Designing an antibody against a Flavobacterium TonB-like protein

Let us begin with an aspartate. It sits in a helix of our target, a TonB-like protein from Flavobacterium, where both chains of the starting antibody Fv reach it.

Here is the target: MGAVIPPNSMQEGTFKYNIIYNSTDLDVLPVPENGMKKFYAFFSKNYIVPKAREEFRGRCFIIFVIEKDGSLSNFNIVKNSPKEIGEEAIRVLKTSPNWIPGKLKDRIVRSSYVLPITIK

And here is the starting design: VH: EVKLLESGGGLVKPGGSLKLSCTASGINFSNSYMSWVRQIPEKRLEWVASIIDEAWPLYPDSVAGRFTISRDNVRNILYLQMSSLRSEDTALYYCARGGSFRYWGQGTLVTVSS VL: DIVMTQAAFSNPVTLGTSASISCRSTKSFLSGYGFTNRYWYLQKPGQSPQLLIYQFGEQASGVPNRFSSSGSGTDFTLRISRVEAEDVGVYYCAQSLLNRSTFGGGTKLEIK

The predicted pose of the binder on its target:
């Protein structure tokens, strides 16, 4: 069971700095410290196709949060993705170097990122 | 100042092909989620392609397999290669920045007619 | 498939008063992943659309505070306080689920 992502709908009196913003809608997108190209190379090098799913071909989607300090948290597998494929992706993501967090109106914010993983 | 300038529109027959370009300035293009959105005659807006990063294009079913979005991060140009064009593809095609379509160009008109 | 529904016309408003434009989706923006975002755009006559509101109520750069959005579930509303003559145009709602966007059909704001 994946972690429940806190809702971004706000009731009166809720602190705005707890909001998780969509990364594609930020003024400055979050990125891995060394860029997406090196991040994909890191991911490809460390990803081990699970034995139970060696025949799988397709995409797996992982949603996670990039925190204000650049750490990654709250990993979730999108429902249409095989559990074993997604669990291995999360294992690799937990070893990722920090990311540079995104910004909204000059504020560093928490944001969600949808990462596609393609198994060829 | 953000500027997005589309080009490459025109008249094309059904089944034909056309490649649109969008030149971007005033943004960090390589760190931008870029999209194409079209306005079908008189009113309707329809998202038609996005490119989240260099490796991952995204399309609705209405154009999947016929349209290809791509980008040149050195020249700051977004492309839309359209093929197997149909009359219902007739629209004003906008270049837009971000998943929220924060910035829009002026559009380039594509007319698909026999 | 997500369908966004808006009335084609608002009730005409007097300059300086408030207007509200409603939008309804066939799916909640809380559909299990919390990443369905709600957007509002204005297309003034002869112009490209411009973003007014994105995320969960953030005003786009240069958009005055008199534009705001509220709502929950499948229903949300754009409110315009102190309507000005330059607010005339067509207002589109939109949503994004897993980075796939759909737009409403637009609501034309009319001034008395």
């Amino acid at each position: 069971m994946g972690a429940v992502i806190p809702p971004n709908s706000m009731q009166e009196g809720t602190f705005k700095y707890n909001i998780i913003y969509n990364s594609t809608d930020l003024d400055v997108l979050p990125v891995p410290e060394n860029g997406m190209k090196k991040f994909y190379a890191f991911f490809s090098k460390n990803y081990i196709v699970p034995k139970a799913r060696e025949e799988f071909r397709g995409r797996c989607f992982i949603i996670f949060v990039i925190e204000k300090d650049g750490s990654l948290s709250n990993f979730n597998i999108v429902k249409n993705s095989p559990k074993e494929i997604g669990e291995e992706a999360i294992r690799v993501l937990k070893t990722s170097p920090n990311w540079i967090p995104g910004k909204l109106k000059d504020r560093i914010v928490r944001s969600s990122y949808v990462l596609p993983i393609t198994i060829k | 100042e953000v500027k997005l300038l589309e080009s490459g529109g025109g008249l094309v027959k059904p089944g034909g092909s056309l490649k649109l370009s969008c030149t971007a300035s005033g943004i960090n293009f390589s760190n931008s989620y870029m999209s194409w959105v079209r306005q079908i005659p008189e009113k309707r807006l329809e998202w038609v392609a996005s490119i989240i990063d260099e490796a991952w294009p995204l399309y609705p079913d209405s154009v999947a397999g016929r349209f290809t979005i791509s980008r040149d991060n050195v020249r700051n140009i977004l492309y839309l290669q359209m093929s197997s064009l149909r009359s219902e593809d007739t629209a004003l095609y906008y270049c837009a920045r971000g998943g929220s379509f924060r910035y829009w160009g002026q559009g380039t008109l594509v007319t698909v007619s026999s | 498939d997500i369908v966004m529904t808006q009335a084609a016309f608002s009730n005409p408003v007097t300059l300086g008063t408030s207007a509200s434009i409603s939008c309804r989706s066939t799916k909640s923006f809380l559909s299990g992943y919390g990443f369905t975002n709600r957007y509002w755009y204005l297309q003034k006559p002869g112009q490209s659309p411009q973003l007014l509101i994105y995320q969960f109520g953030e005003q786009a750069s240069g958009v005055p505070n008199r534009f705001s959005s509220s709502g929950s579930g499948t229903d949300f509303t754009l409110r315009i306080s102190r309507v000005e003559a330059e607010d005339v145009g067509v207002y589109y709602c939109a949503q994004s689920l897993l980075n796939r966007s759909t737009f409403g059909g637009g609501t034309k704001l009319e001034i008395k």

Every structure and outcome we discuss is a computational prediction, judged at the interface, and none is measured. Antibody residues are marked HC or LC, for heavy and light chain, and numbered sequentially along each. Unmarked residues, like our aspartate, Asp25, are the target's. We compare each mutant with the parent sequence, the best design so far.

1. HC N31Q, in CDR-H1, is computed to be neutral, so we keep the parent sequence. The asparagine rests against Leu29, whereas the longer glutamine only grazes it. The antibody shifts, bringing HC Trp56 against Tyr40 and Leu115 but breaking a hydrogen bond from LC Gln55 to Asn22, and these changes may cancel.

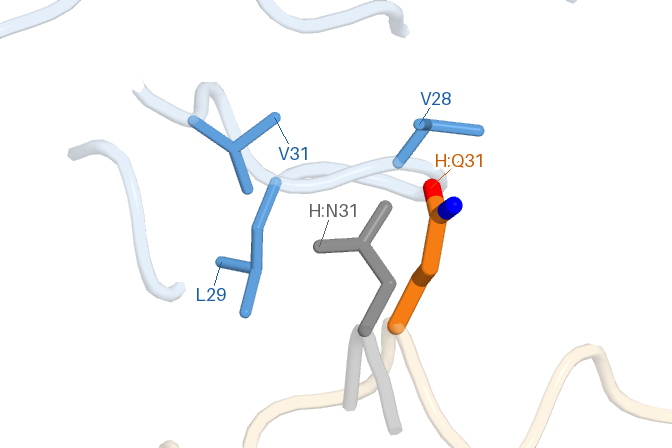
HC N31Q is shown near Val28, Leu29 and Val31, with the old side chain gray, the new one orange and target residues blue. These views use one predicted model apiece and draw its polar contacts as dashes; some don't hold up in repeat predictions, and the text doesn't count them.

2. HC S100W in CDR-H3 with LC Q59M in CDR-L2 is computed to be unfavorable. The original residues hydrogen-bond through their backbones to Asp25 and Lys105, respectively. The mutant cannot be placed reliably, so we have no new contacts to tell us which replacement is responsible.

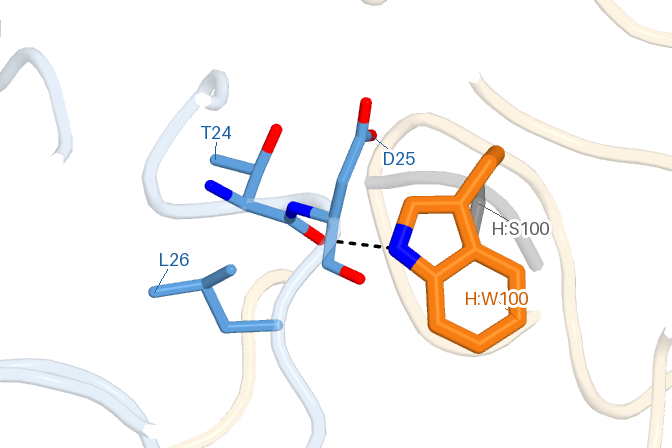
The site of HC S100W appears with Thr24, Asp25 and Leu26.

3. Pair HC S100Y with LC Q55L, in CDR-L2, and the computed effect is negligible. Both new side chains lie against Asp25, but hydrogen bonds to Asp25 and the Asn22 backbone disappear, and the leucine trades Tyr21 for Leu104. New contacts elsewhere, with Tyr40, Arg59 and Val65, may compensate. We keep neither replacement.

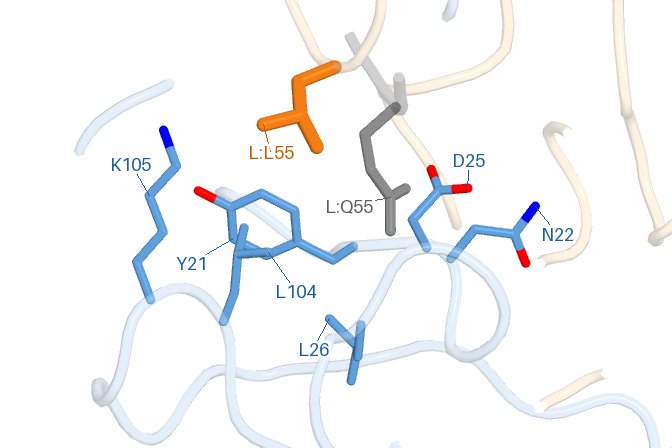
LC Q55L is drawn among Tyr21, Asn22, Asp25 and Leu104.

4. HC S32W in CDR-H1 and LC F56S in CDR-L2 are together computed to be unfavorable. The serine only brushes Leu29 in the parent sequence, and the phenylalanine only brushes Asn8. Such faint contacts do not explain why the mutant has no dependable predicted position.

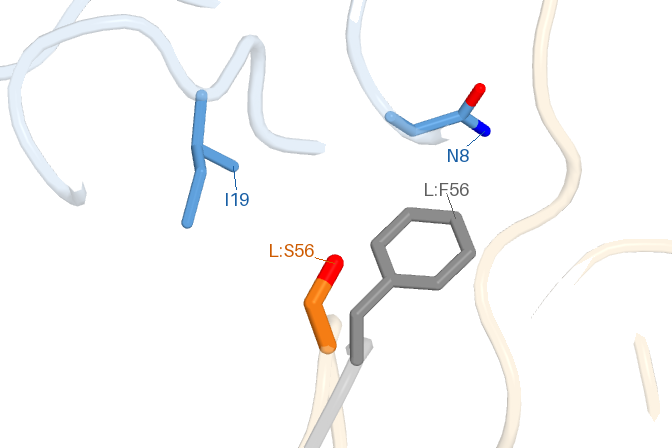
The site of LC F56S appears beside Asn8 and Ile19.

5. HC N31S is computed to make little difference, and we leave it behind. The small serine loosens its contact with Leu29, while HC Tyr33 takes up that leucine. This position seems to tolerate both shorter and longer polar side chains.

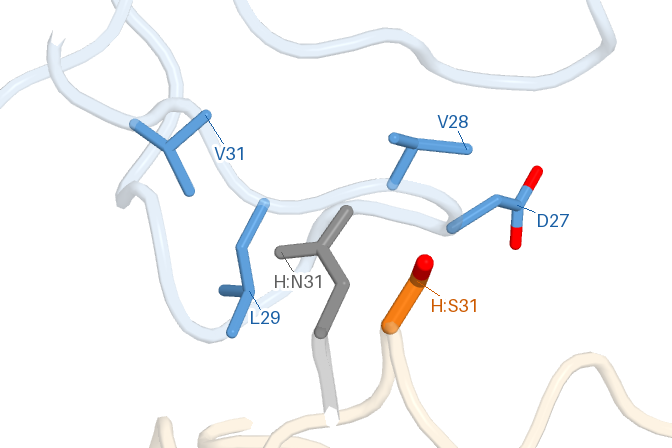
HC N31S is shown with Asp27, Val28, Leu29 and Val31.

6. HC I52M, in CDR-H2, is computed to be favorable and enters the parent sequence. Isoleucine hardly reaches Tyr113, whereas the longer, unbranched methionine settles against Leu29, plausibly a better hydrophobic fit. The antibody also moves, so that HC Trp56 meets Thr118 and LC Leu98 meets Ile63, although HC Ser100 eases away from Asp25.

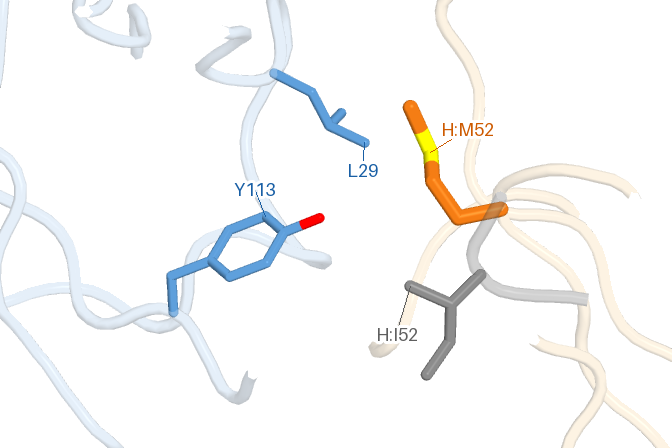
HC I52M is drawn with Leu29 and Tyr113.

7. With LC G32E, in CDR-L1, the computed outcome is essentially unchanged, and the glycine stays. Neither residue keeps a lasting contact with the target, so the added charge apparently has nothing to engage.

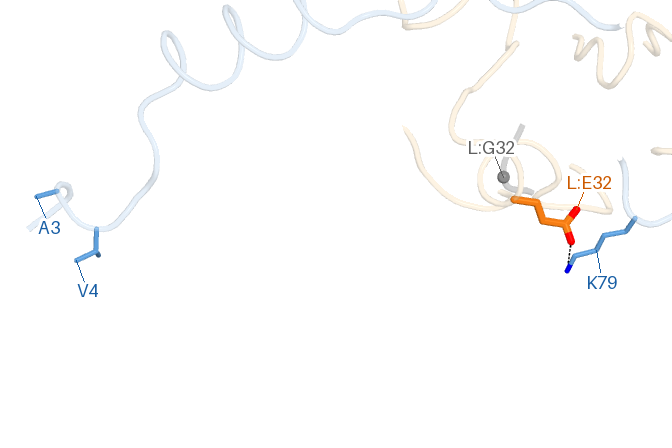
LC G32E appears with Ala3, Val4 and Lys79.

8. Combining HC M52F with HC G98A, in CDR-H3, is computed to be unfavorable. Phenylalanine keeps Leu29 and adds Val31 and Met36, while alanine, like glycine, merely skims Thr24. Notice that broader contact need not help. The rigid ring may displace the antibody, since HC Trp56 loses Thr118, or the loop may need glycine's flexibility.

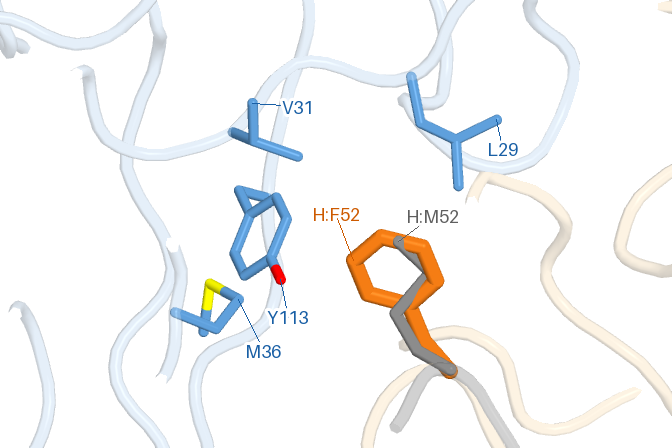
HC M52F is shown among Leu29, Val31, Met36 and Tyr113.

9. HC W56Y in CDR-H2 with LC F35E in CDR-L1 is computed to be neutral and is not retained. Tyrosine still covers Tyr40 and Pro116, but loses tryptophan's hydrogen bond to Tyr40 and its reach to Thr118. LC position 35 has no stable partner before or after. A smaller ring seems adequate, perhaps helped by LC Tyr33 reaching Val65 and Asn74.

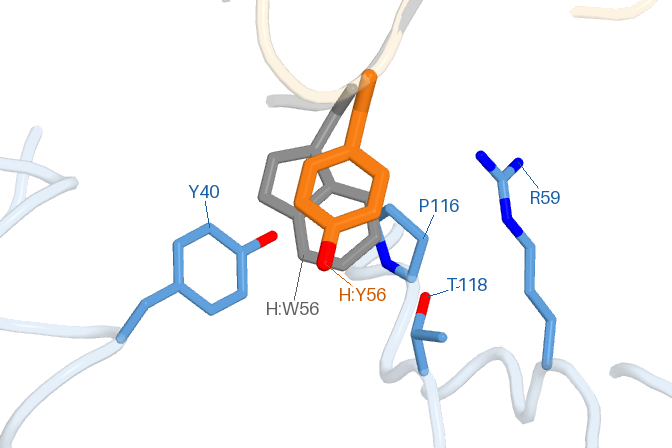
HC W56Y is drawn with Tyr40, Arg59, Pro116 and Thr118.

10. LC Y33L in CDR-L1 plus LC L98T in CDR-L3 is computed to be unfavorable. Tyrosine's faint contact with Ile63 gives way to leucine against Ile20, and the smaller, polar threonine keeps Val78 but loses Ile63. As the antibody shifts, HC Asn31 releases Leu29 and HC Arg102 loses its salt bridge to Asp27, which may account for the decline.

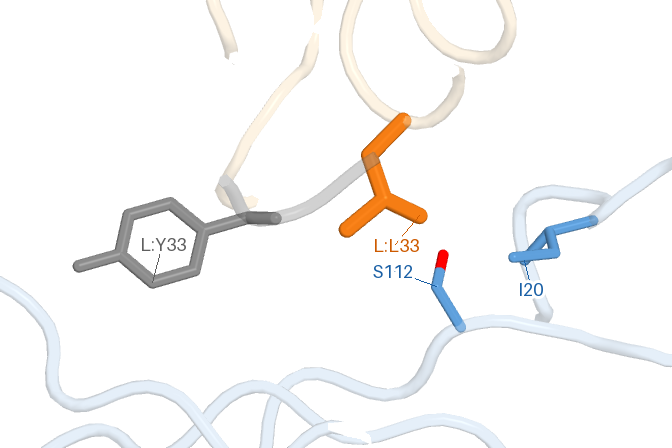
LC Y33L appears with Ile20 and Ser112, the old binder overlaid on the new pose.

11. For LC N99F, in CDR-L3, the computed result is unfavorable. Asparagine sits loosely by Asn22, Thr24 and Val114, and phenylalanine presses against the latter two. Making room for the ring probably costs more than it returns, because the Asp27 salt bridge, the hydrogen bond from HC Asn31 to Leu29 and the Thr118 contact all disappear.

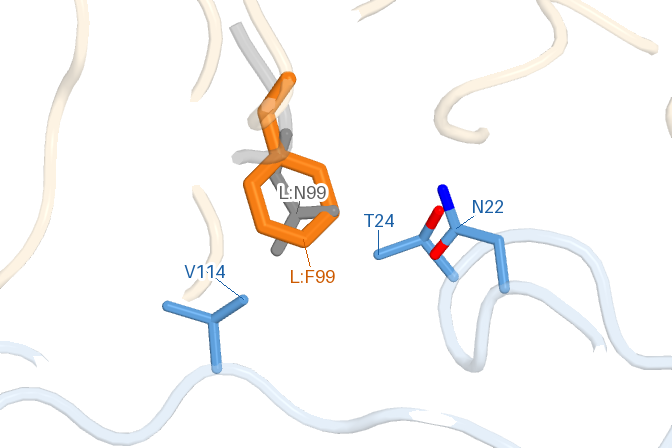
LC N99F is shown beside Asn22, Thr24 and Val114.

12. LC S31N and LC Y33L, both in CDR-L1, are computed to be favorable and join the parent sequence. Asparagine reaches Ile63 where serine had no regular partner, and leucine fits against Ile63 and Val65, a hydrophobic strand surface that suits it. LC Leu98 gives up Ile63, but LC Gly32 gains a backbone hydrogen bond to Asn76, LC Phe35 meets Ile20, and HC Ser100 closes on Asp25 again. Mutant 10 carries the same leucine, so we cannot credit it alone.

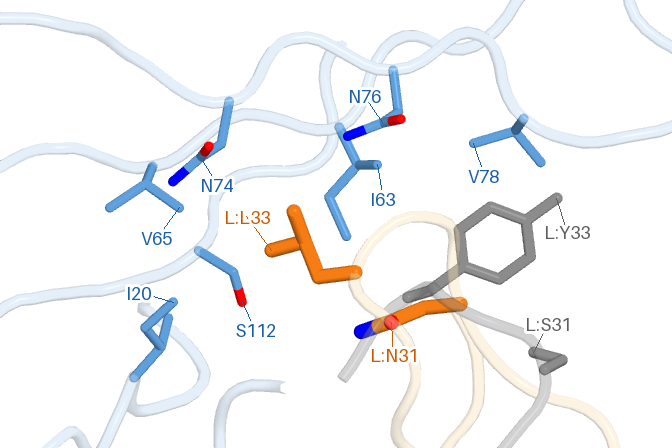
LC S31N and LC Y33L are drawn with Ile20, Ile63, Val65 and Asn76.

13. HC A55V in CDR-H2 with LC S61R in CDR-L2 is computed to be about level with the parent sequence, which stands. Valine meets Tyr40 as alanine does. Arginine replaces an unengaged serine, forms a salt bridge to Asp27 and lies along Lys105, whose like charge may offset the gain.

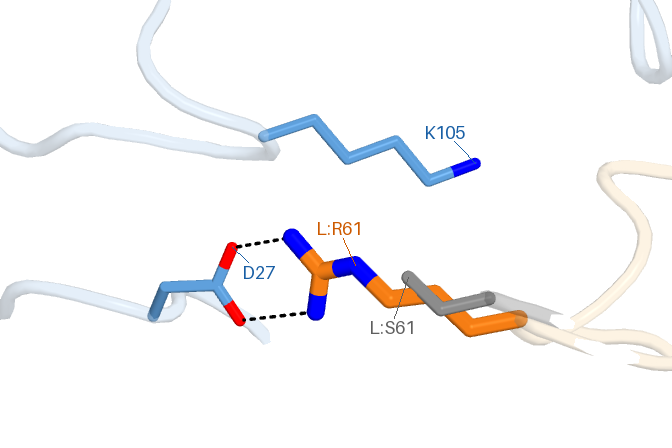
LC S61R appears with Asp27 and Lys105.

14. HC R97Y with HC G99D, both in CDR-H3, is computed to be strongly unfavorable. Arginine hydrogen-bonds to the Asp27 backbone, and glycine pairs backbone to backbone with Thr24. The mutant yields no trustworthy placement. Removing a positive charge and adding a negative one near Asp25 and Asp27 could cause repulsion, though we cannot separate the replacements.

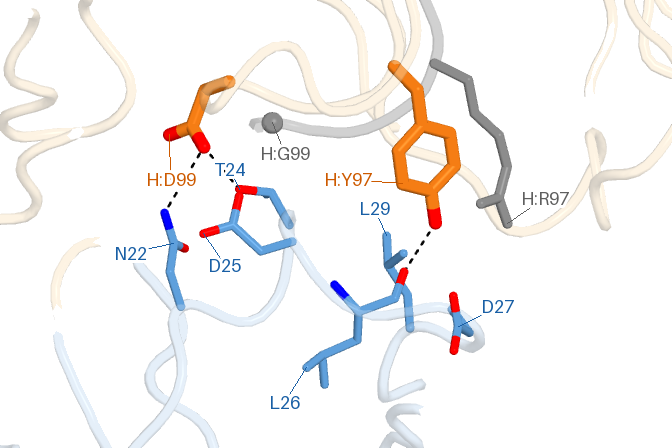
The sites of HC R97Y and HC G99D are shown with Thr24, Asp25 and Asp27.

15. HC W56L is computed to be neutral, and the tryptophan remains. Leucine preserves the contact with Pro116, while LC Leu33 picks up Asn74. Together with mutant 9, this suggests that nonpolar surface matters more here than a particular ring.

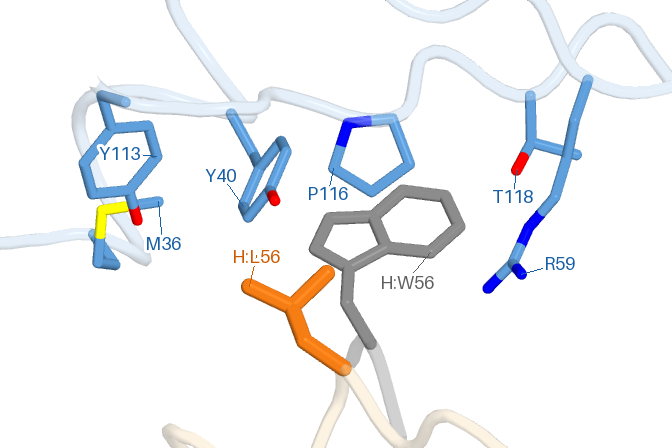
HC W56L is drawn with Met36, Tyr40, Pro116 and Thr118.

16. Together, HC A55Y and LC G32E are computed to be favorable, and both go forward. Tyrosine keeps alanine's contact with Tyr40, now offering an aromatic face. Glutamate exchanges glycine's hydrogen bond to Asn76 for one to the Lys79 backbone, and lies along Asn76 and Val78. It finds no partner in mutant 7, so the remodelled CDR-L1 may now position it, but either replacement could supply the gain.

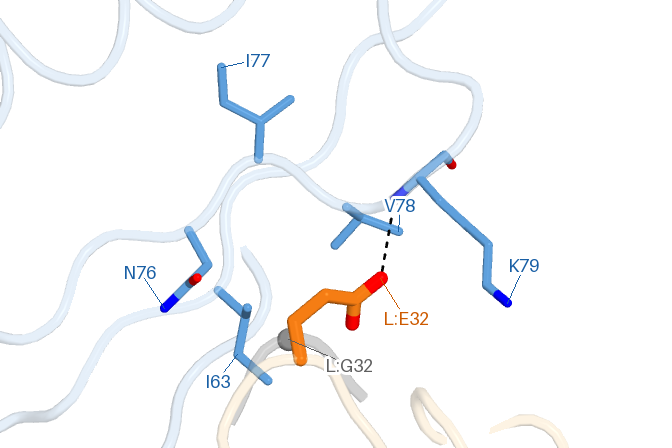
LC G32E is shown among Asn76, Val78 and Lys79.

17. The computed effect of LC F56D is neutral, so the phenylalanine stays. Its ring leans on Asn8, while aspartate makes no persistent contact, which suggests that this interaction contributes little.

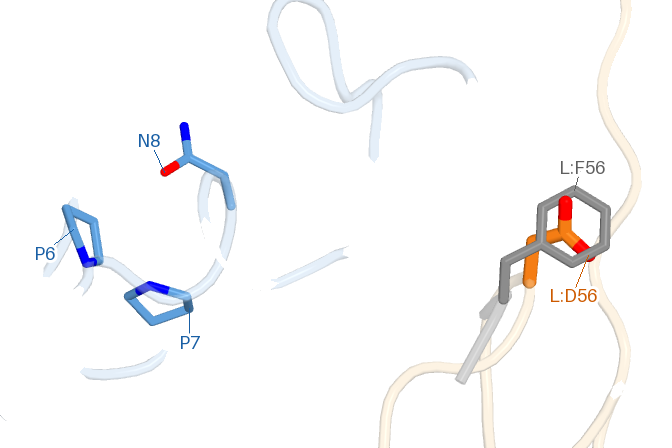
LC F56D appears with Pro6, Pro7 and Asn8.

The best design overall is mutant 16, carrying HC I52M, HC A55Y, LC S31N, LC G32E and LC Y33L. It is computed to be far more favorable than the start, and its interface is predicted with confidence.

Here is its sequence: VH: EVKLLESGGGLVKPGGSLKLSCTASGINFSNSYMSWVRQIPEKRLEWVASIMDEYWPLYPDSVAGRFTISRDNVRNILYLQMSSLRSEDTALYYCARGGSFRYWGQGTLVTVSS VL: DIVMTQAAFSNPVTLGTSASISCRSTKSFLNELGFTNRYWYLQKPGQSPQLLIYQFGEQASGVPNRFSSSGSGTDFTLRISRVEAEDVGVYYCAQSLLNRSTFGGGTKLEIK

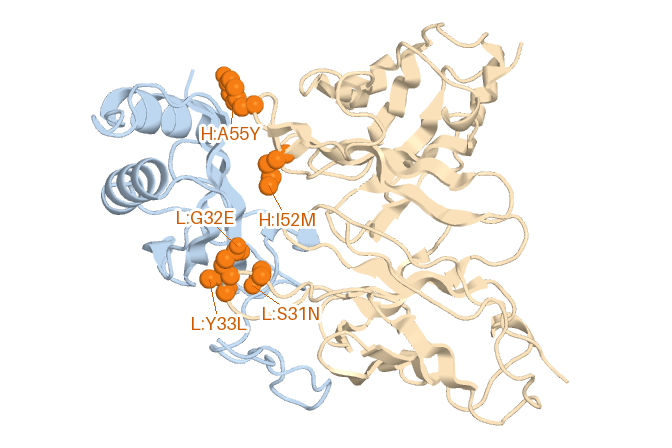
The whole final complex shows the target in pale blue, the binder in pale orange and side chains that differ from the start as orange spheres.

So what does this target want? Around Thr24, Asp25 and Asp27, the predictions favor a positively charged CDR-H3 with small residues at its center. HC Arg97 and HC Arg102 engage Asp27, HC Gly99 and HC Ser100 supply backbone hydrogen bonds, and LC Tyr39 also bonds to Asp25.

In CDR-H2, they favor a flexible hydrophobic methionine at HC 52, which ends up against Tyr113, and accept aromatic or aliphatic cover for Pro116 at HC 56. Over Ile63 and Val65, they favor asparagine at LC 31 together with leucine at LC 33, with LC Leu98 kept against Val78. Glutamate at LC 32, reaching the Lys79 backbone, is favored jointly with tyrosine at HC 55 against Tyr40.

They discourage making CDR-H3 more acidic, putting phenylalanine at LC 99, where asparagine ultimately hydrogen-bonds to Asn22 and Thr24, and gaining local contact at the expense of the Asp27 salt bridge.